The target is a DUF1364 domain-containing protein from Burkholderiales: MTARLIGIPKPQTFRSEKLRRAVATLPCQACGRSGSTQAAHANMGKGMGIKASDALVAALCTKCHSELDQGGKMSKVARREFEAEMVLKTYVALIEAGVIGVLK

The starting binder is a nanobody, numbered sequentially along its chain: QVQLQESGGGLVQAGGSLRLSCVASGRSISLFVMVWFRQAPGKERKFVAAIYGGRTLYAESVKGRFTISRDNAKNTVHLQMNSLKPEDTAVYYCHSLDTDEVIAYWGKGTQVTVSS

Backbone model:
Amino acid sequence: MTARLIGIPKPQTFRSEKLRRAVATLPCQACGRSGSTQAAHANMGKGMGIKASDALVAALCTKCHSELDQGGKMSKVARREFEAEMVLKTYVALIEAGVIGVLK
Amino acid sequence: QVQLQESGGGLVQAGGSLRLSCVASGRSISLFVMVWFRQAPGKERKFVAAIYGGRTLYAESVKGRFTISRDNAKNTVHLQMNSLKPEDTAVYYCHSLDTDEVIAYWGKGTQVTVSS
């Protein structure tokens, strides 16, 4: 193996309680509310109860999380786009907080 | 395994422009989350810009001045930095997340220095 310029890869299985606690400290990435933020797993075409990687979570308050889970008034396409945006915002916030294993 | 190499840093006067590149090797980054961070001396690392699929996100301090883009044919992410200010002085780091393997990678960084 040639070690030219490297980031240090670490395998991640994101079922970490540490990650969930870190997400709880973030403001909701949809509405900005603090104090009730939860890790909402994006619905990536899997059935309910099948969780995606924790790297694909959205930090959403209880209200925004419930609205996303219940299907609301968004089309399927709009919902998937919203989920992707929330996941991206959450990932960046976790890296800046120094919490997620992606810093490893 | 992915390896990231940044380039394009240097010394530039305030108001000038630089274009950073981050070349990836090992695997295609077309479906990765790609992020630029920067770290000024004695400061914490700060988010600059990110791209995931067709979506981009910018720190408020760089919105309208910086543009992140991806060239999948060259397996490269760029950061076009315009209207540079002395506060943009930092080491700029490329970061990637392989969303399938859930593995993150960091480059070694490239220095950007903006003089007044």
């Amino acid at each position: 193996m040639t070690a030219r310029l490297i980031g240090i890869p670490k395998p991640q299985t994101f079922r970490s309680e540490k990650l969930r606690r870190a997400v709880a400290t973030l403001p909701c990435q949809a509405c900005g509310r603090s104090g009730s933020t939860q890790a909402a797993h994006a619905n990536m075409g899997k059935g309910m109860g099948i969780k995606a990687s924790d790297a694909l979570v959205a930090a959403l308050c209880t209200k925004c999380h419930s609205e996303l889970d219940q299907g609301g008034k968004m089309s399927k396409v709009a919902r998937r786009e919203f989920e992707a945006e929330m996941v991206l915002k959450t990932y960046v916030a976790l890296i800046e907080a120094g919490v997620i294993g992606v810093l490893k | 395994q992915v390896q990231l190499q940044e380039s394009g840093g240097g010394l530039v006067q305030a108001g000038g422009s630089l274009r950073l590149s981050c070349v990836a090797s090992g695997r295609s980054i077309s479906l990765f989350v790609m992020v630029w961070f920067r770290q000024a001396p004695g400061k914490e690392r700060k988010f600059v810009a990110a791209i995931y699929g067709g979506r981009t996100l910018y720190a408020e301090s760089v919105k309208g001045r910086f543009t992140i883009s991806r060239d999948n044919a060259k397996n490269t992410v760029h950061l076009q930095m315009n209207s540079l200010k002395p506060e943009d002085t930092a080491v700029y780091y490329c970061h990637s997340l392989d969303t399938d393997e859930v593995i993150a990678y960091w480059g070694k960084g490239t220095q950007v220095t903006v003089s007044s």

The site is a largely hydrophobic helical surface spanning target E81 to E96, flanked by M44, M48 and loop residues such as F14 and L56. Initially, binder V33, H95 and L97 surround target Y91, while framework F37 and F47 cover target I95 and V92, respectively. All structures and binding effects here are model predictions, and experiments might show otherwise. Each variant is compared with the baseline, the best design up to that point.

The first variant combines H95M, V102W and A104Y in CDR3, and predicted affinity is essentially unchanged. In a different pose, the tryptophan leaves target F14 for a patch including L56, A84 and V87, and the tyrosine reaches L56 and Y91. Methionine cannot keep the histidine's hydrogen bond to Y91, so gains and losses may cancel. The starting design remains the baseline.

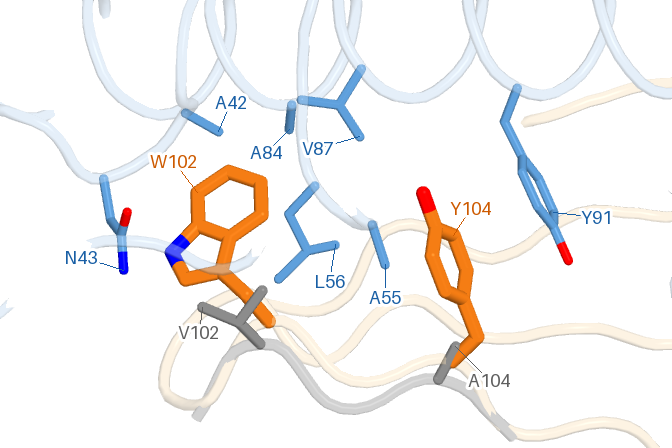
V102W and A104Y near target L56, A84, V87 and Y91, with the old binder overlaid on the new pose (old side chains gray, new orange, target blue). Here and below, any dashes link polar atoms that lie close in one sampled model; the discussion ignores those that don't recur across predictions.

V102A alone also leaves computed binding level and is not kept. The pose shifts, and alanine only grazes target F14 and its neighbors, suggesting that the valine's packing on F14 is dispensable.

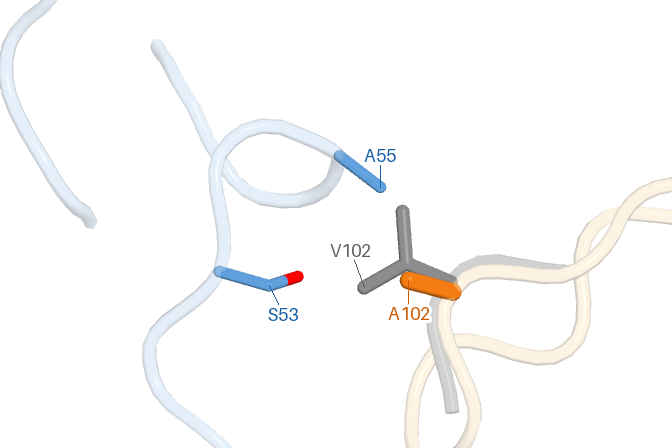
V102A beside target S53 and A55, with the old binder overlaid on the new pose.

With R55A in CDR2, computed binding goes up. Arginine forms salt bridges with target E81 and E85, whereas alanine sits against A84 and E85, and the shifted pose brings binder Y52 onto target A84 and V87. Exposed salt bridges often contribute little, and the shorter side chain may permit closer hydrophobic packing. This variant becomes the baseline.

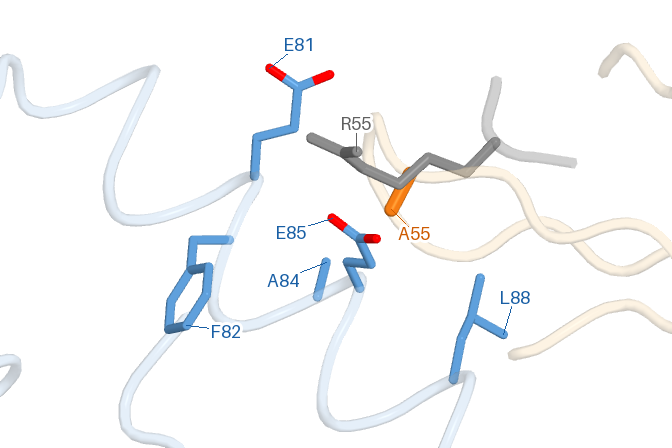
R55A facing target E81, A84, E85 and L88.

Adding V33I in CDR1 and Y52F in CDR2 gives higher predicted affinity, and both are retained. Isoleucine keeps the contact with target Y91, which binder V35 now joins. Phenylalanine adds target L56 to the tyrosine's partners, M44, A84, V87 and L88. A ring without a hydroxyl plausibly suits this nonpolar patch, although the two replacements are not tested separately.

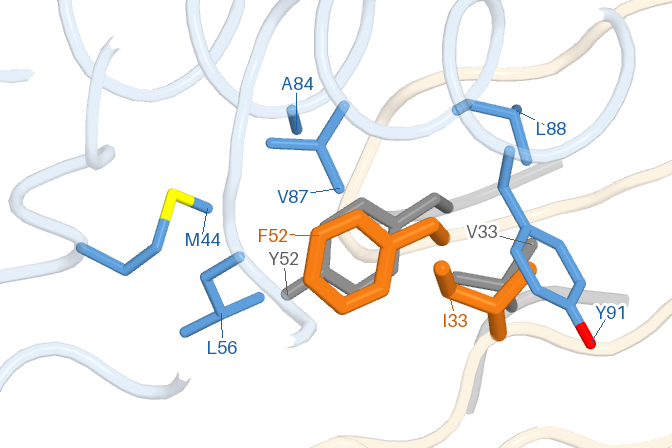
Y52F and V33I among target M44, L56, V87, L88 and Y91.

The variant carrying G53L, E101T and V102G is superior by the score. In CDR2, leucine packs against target M44 and A84, where glycine has no stable contact. In CDR3, threonine brushes target F14, and the new glycine gives up the valine's packing on F14 and A55. The added hydrophobic contact is a plausible cause, but the pose also moves. All three enter the baseline.

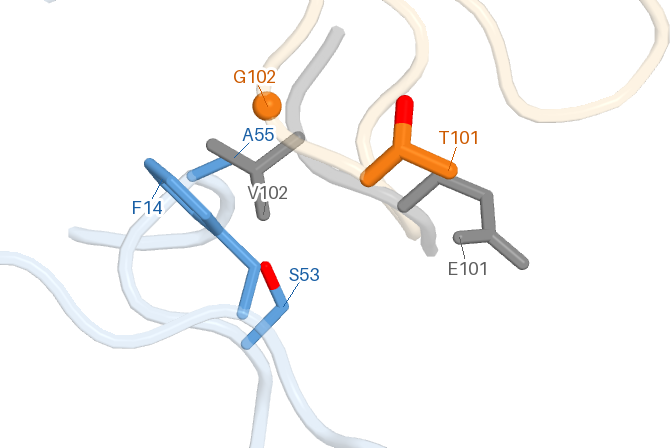
V102G and E101T near target F14, S53 and A55.

L97F in CDR3 makes no appreciable difference to predicted affinity. The ring retains the leucine's contact with target Y91 and extends to target L5 and A55. The extra bulk appears merely tolerated, and the baseline stands.

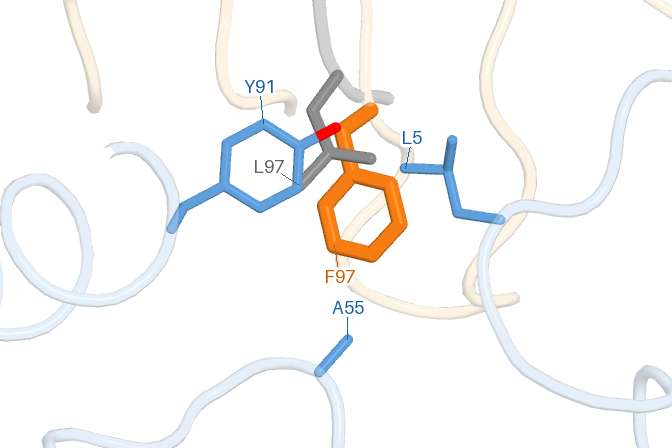
L97F with target L5, A55 and Y91.

When I33F, F52G and A104W are combined, computed binding goes down sharply. Glycine surrenders nearly all the ring's packing across the target's M44, L56 and A84–L88 patch. Residue 33 moves from target Y91 to V87 and L88, while the tryptophan meets Y91 and target A55. These contacts probably cannot compensate for the missing ring, and the variant is discarded.

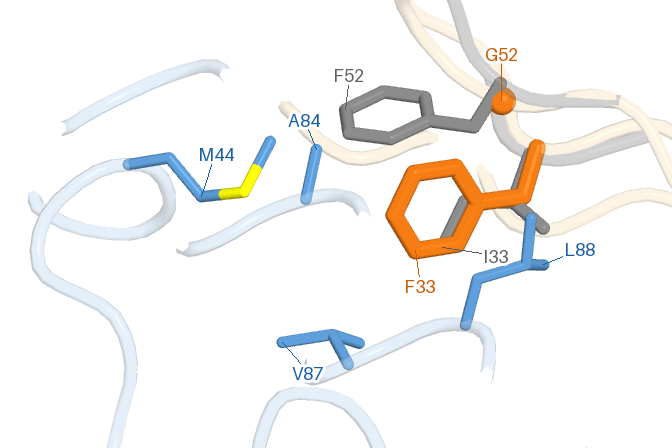
I33F and F52G near target M44, A84, V87 and L88, with the old binder overlaid on the new pose.

I33W, A55M and T99L together are far inferior by the score. Tryptophan spreads from target Y91 onto V87 and L88, while binder F52 loses target L56 and V87, which suggests crowding. Methionine trades target E85 for E81, and residue 99 still touches target L56 but loses its backbone hydrogen bond to S53. None is kept.

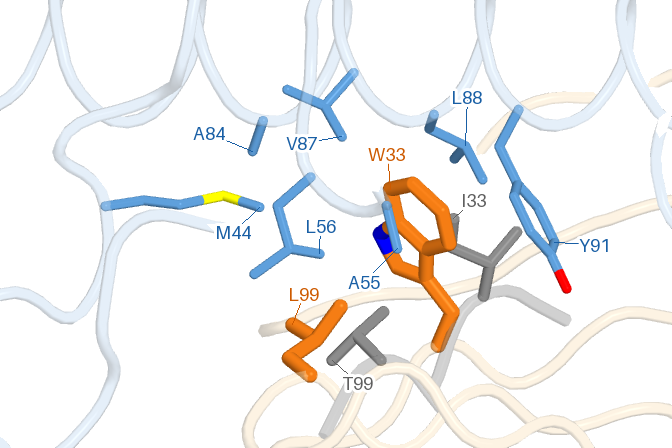
I33W and T99L near target L56, V87, L88 and Y91.

Predicted affinity is higher with G54S, L97F and D100E, which form the next baseline. Serine makes a new, faint contact with target E81, and phenylalanine again adds target A55 to Y91. Glutamate gives up the aspartate's salt bridge to target K46 and only skims F14 and S53. Since L97F alone is neutral, the gain presumably involves the other replacements, though the contacts do not explain it.

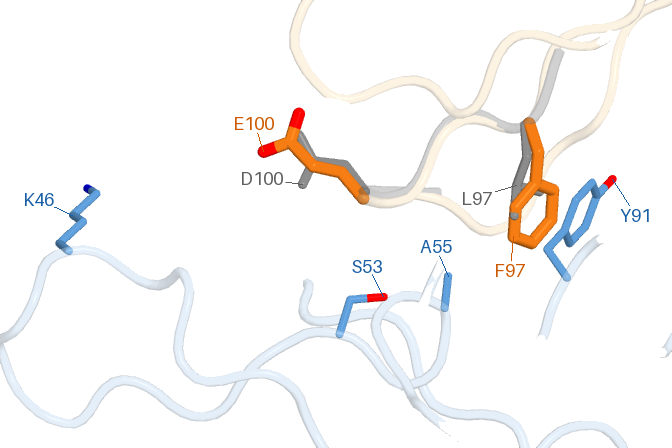
D100E and L97F with target K46, S53, A55 and Y91.

For F52I, F97N and T101S, computed binding goes down. Isoleucine holds target M44 and L88 but loses L56, A84 and V87. Asparagine hydrogen-bonds to target Y91 while releasing target A55, and serine, like threonine, hardly reaches F14. The new polar contact seems insufficient to offset the loss of two aromatic rings, so the baseline is unchanged.

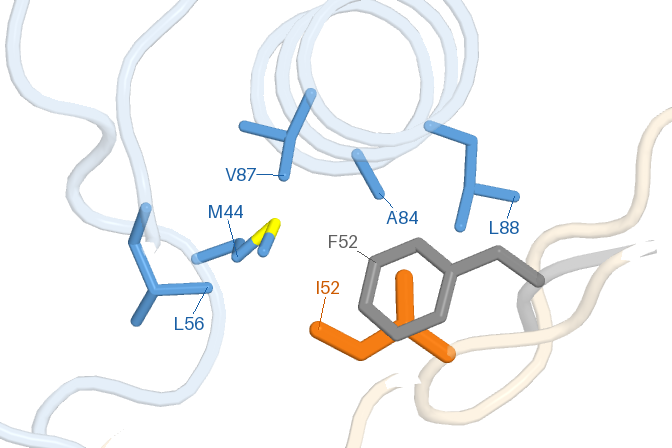
F52I against target M44, L56, A84, V87 and L88.

The pair S54T and Y105L ties with the baseline by the score and is set aside. Threonine adds only a glancing contact with target A84 to that with E81, and neither residue at CDR3 position 105 engages the target steadily.

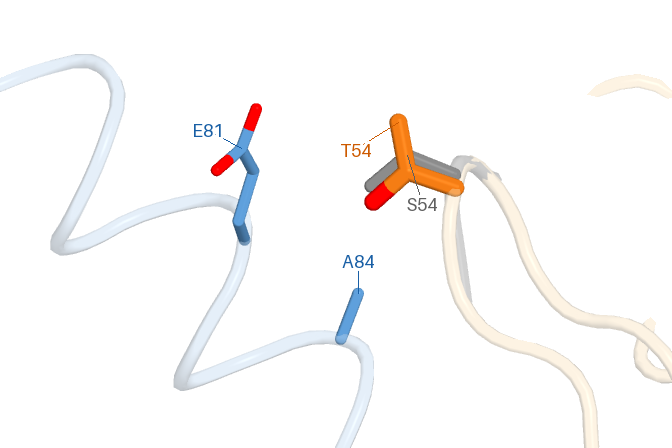
S54T near target E81 and A84.

A variant with I33G, D98E and T101Q has much lower predicted affinity and is dropped. Glycine abandons target Y91, and binder V35 loses that contact too. Residue 98 stays marginal to target A55, while glutamine moves from the edge of F14 onto P11. Thinner packing around Y91 is the likeliest explanation.

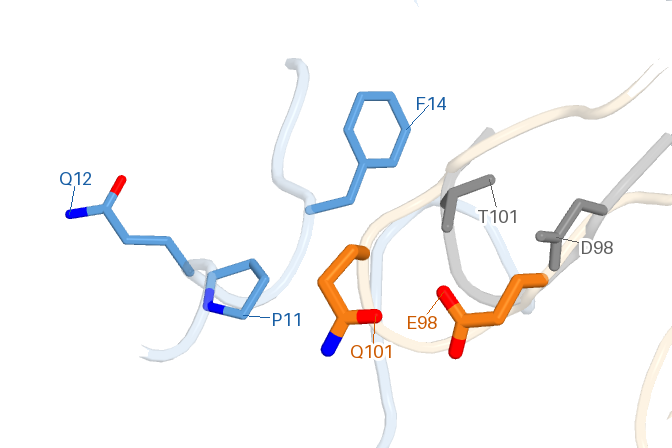
T101Q and D98E near target P11, Q12 and F14.

Computed binding goes up with L57K, I103Q and A104I, and all three are carried forward. In CDR2, lysine preserves the leucine's contacts with target L88, K89 and V92, presumably through its aliphatic stem. Residue 103 remains off the interface, and isoleucine lightly touches target I100 as well as Y91. Such small contact changes leave the gain unexplained.

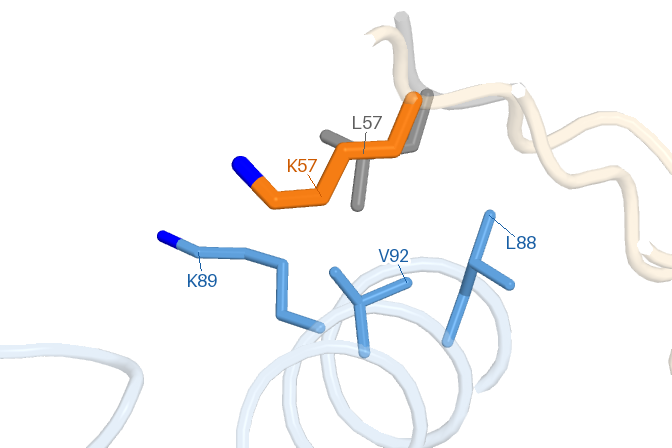
L57K alongside target L88, K89 and V92.

The combination A50T, T56S and H95Y is inferior by the score. In CDR2, threonine packs more firmly than alanine on target L88, which residue 56 still only grazes. Tyrosine preserves the hydrogen bond to target Y91, but binder V35 loses its contact there, perhaps because of the larger ring. Although binder K57 gains a salt bridge to target E85, the baseline stays.

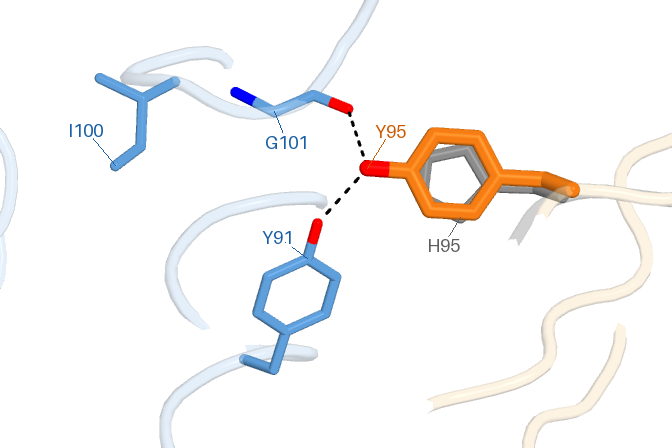
H95Y with target Y91, I100 and G101.

I51L in CDR2 leaves computed binding about where it is and is not adopted. Both isomers lie at the fringe of target L88, so their shape probably matters little.

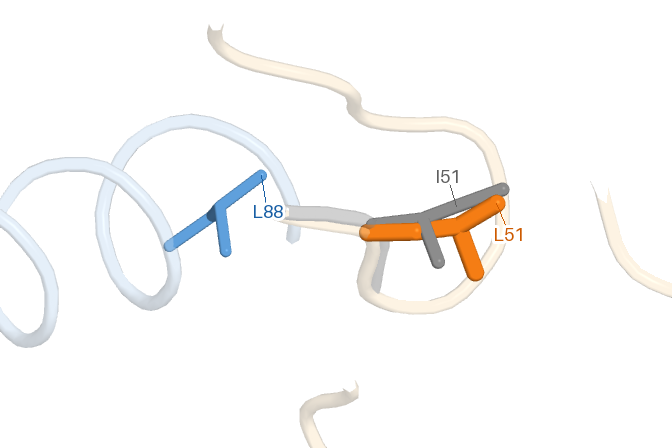
I51L near target L88.

With E100D, T101L and G102S in CDR3, predicted affinity is lower. Glutamate packs on target I50 in the baseline, whereas the shorter aspartate only brushes K51, and leucine loses the threonine's light contact with F14. Binder S102 and I104 gain backbone hydrogen bonds to target F14 and Q12, respectively. Losing I50 may outweigh these, and the variant is not retained.

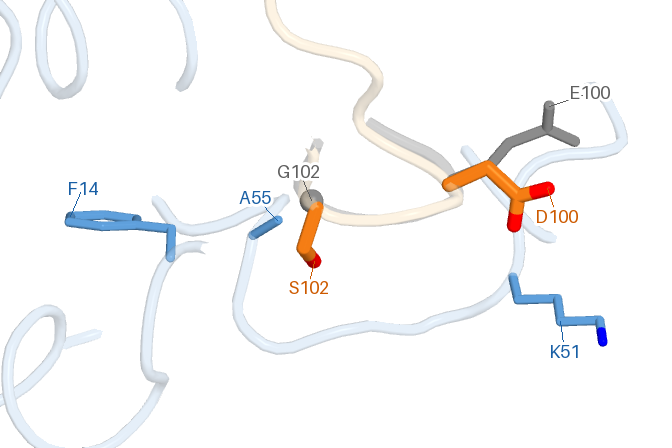
E100D and G102S near target F14, K51 and A55, with the old binder overlaid on the new pose.

I29L in CDR1 is neither superior nor inferior by the score, consistent with neither side chain making steady contact with the target. The baseline is kept.

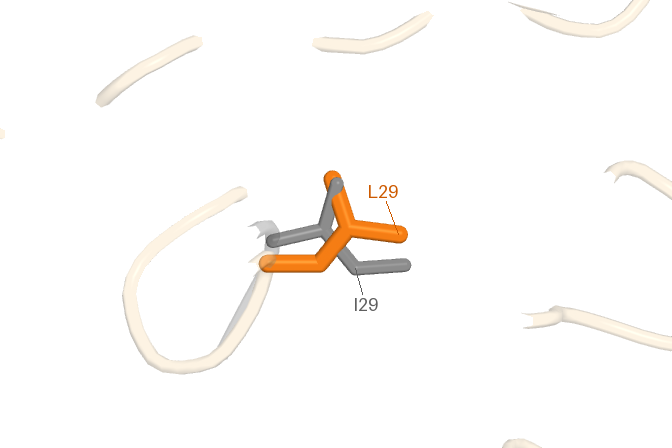
I29L, with no target residue close enough to be drawn.

The best design is therefore the one completed by L57K, I103Q and A104I, with far higher predicted affinity than the start and a confidently modelled interface: QVQLQESGGGLVQAGGSLRLSCVASGRSISLFIMVWFRQAPGKERKFVAAIFLSATKYAESVKGRFTISRDNAKNTVHLQMNSLKPEDTAVYYCHSFDTETGQIYWGKGTQVTVSS

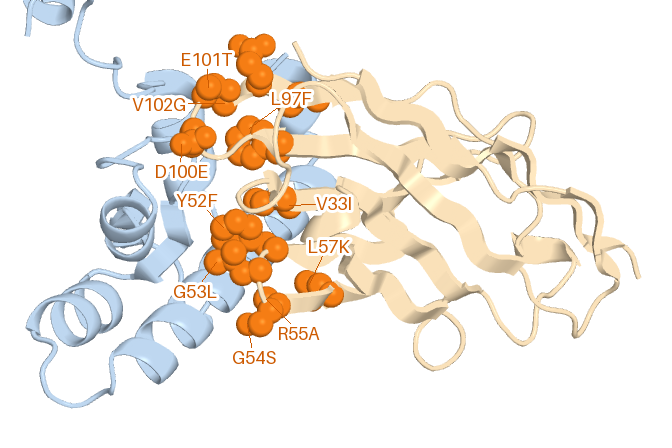
The final complex, with the target pale blue, the binder pale orange and side chains that differ from the start as orange spheres.

The predictions favor close hydrophobic packing along the target's helical surface. Binder F52 covers target L56, A84, V87 and L88, with leucine at 53 reaching M44 and a small residue at 55 lying against the helix. Target Y91 is best served by a medium aliphatic side chain at 33, histidine at 95 and leucine or phenylalanine at 97. Binder V35, F37 and F47, never varied, cover target I95 and V92, and the lysine at 57 spans L88 to V92. At the loop edge, binder T99 hydrogen-bonds to the backbone of target S53, and E100 rests on I50.

The predictions disfavor variants that shrink the ring at 52 or put glycine or an aromatic residue at 33, although each of these replacements comes with others. They also favor alanine over arginine at 55 despite the lost salt bridges, and additional polar contacts do not reliably raise computed binding.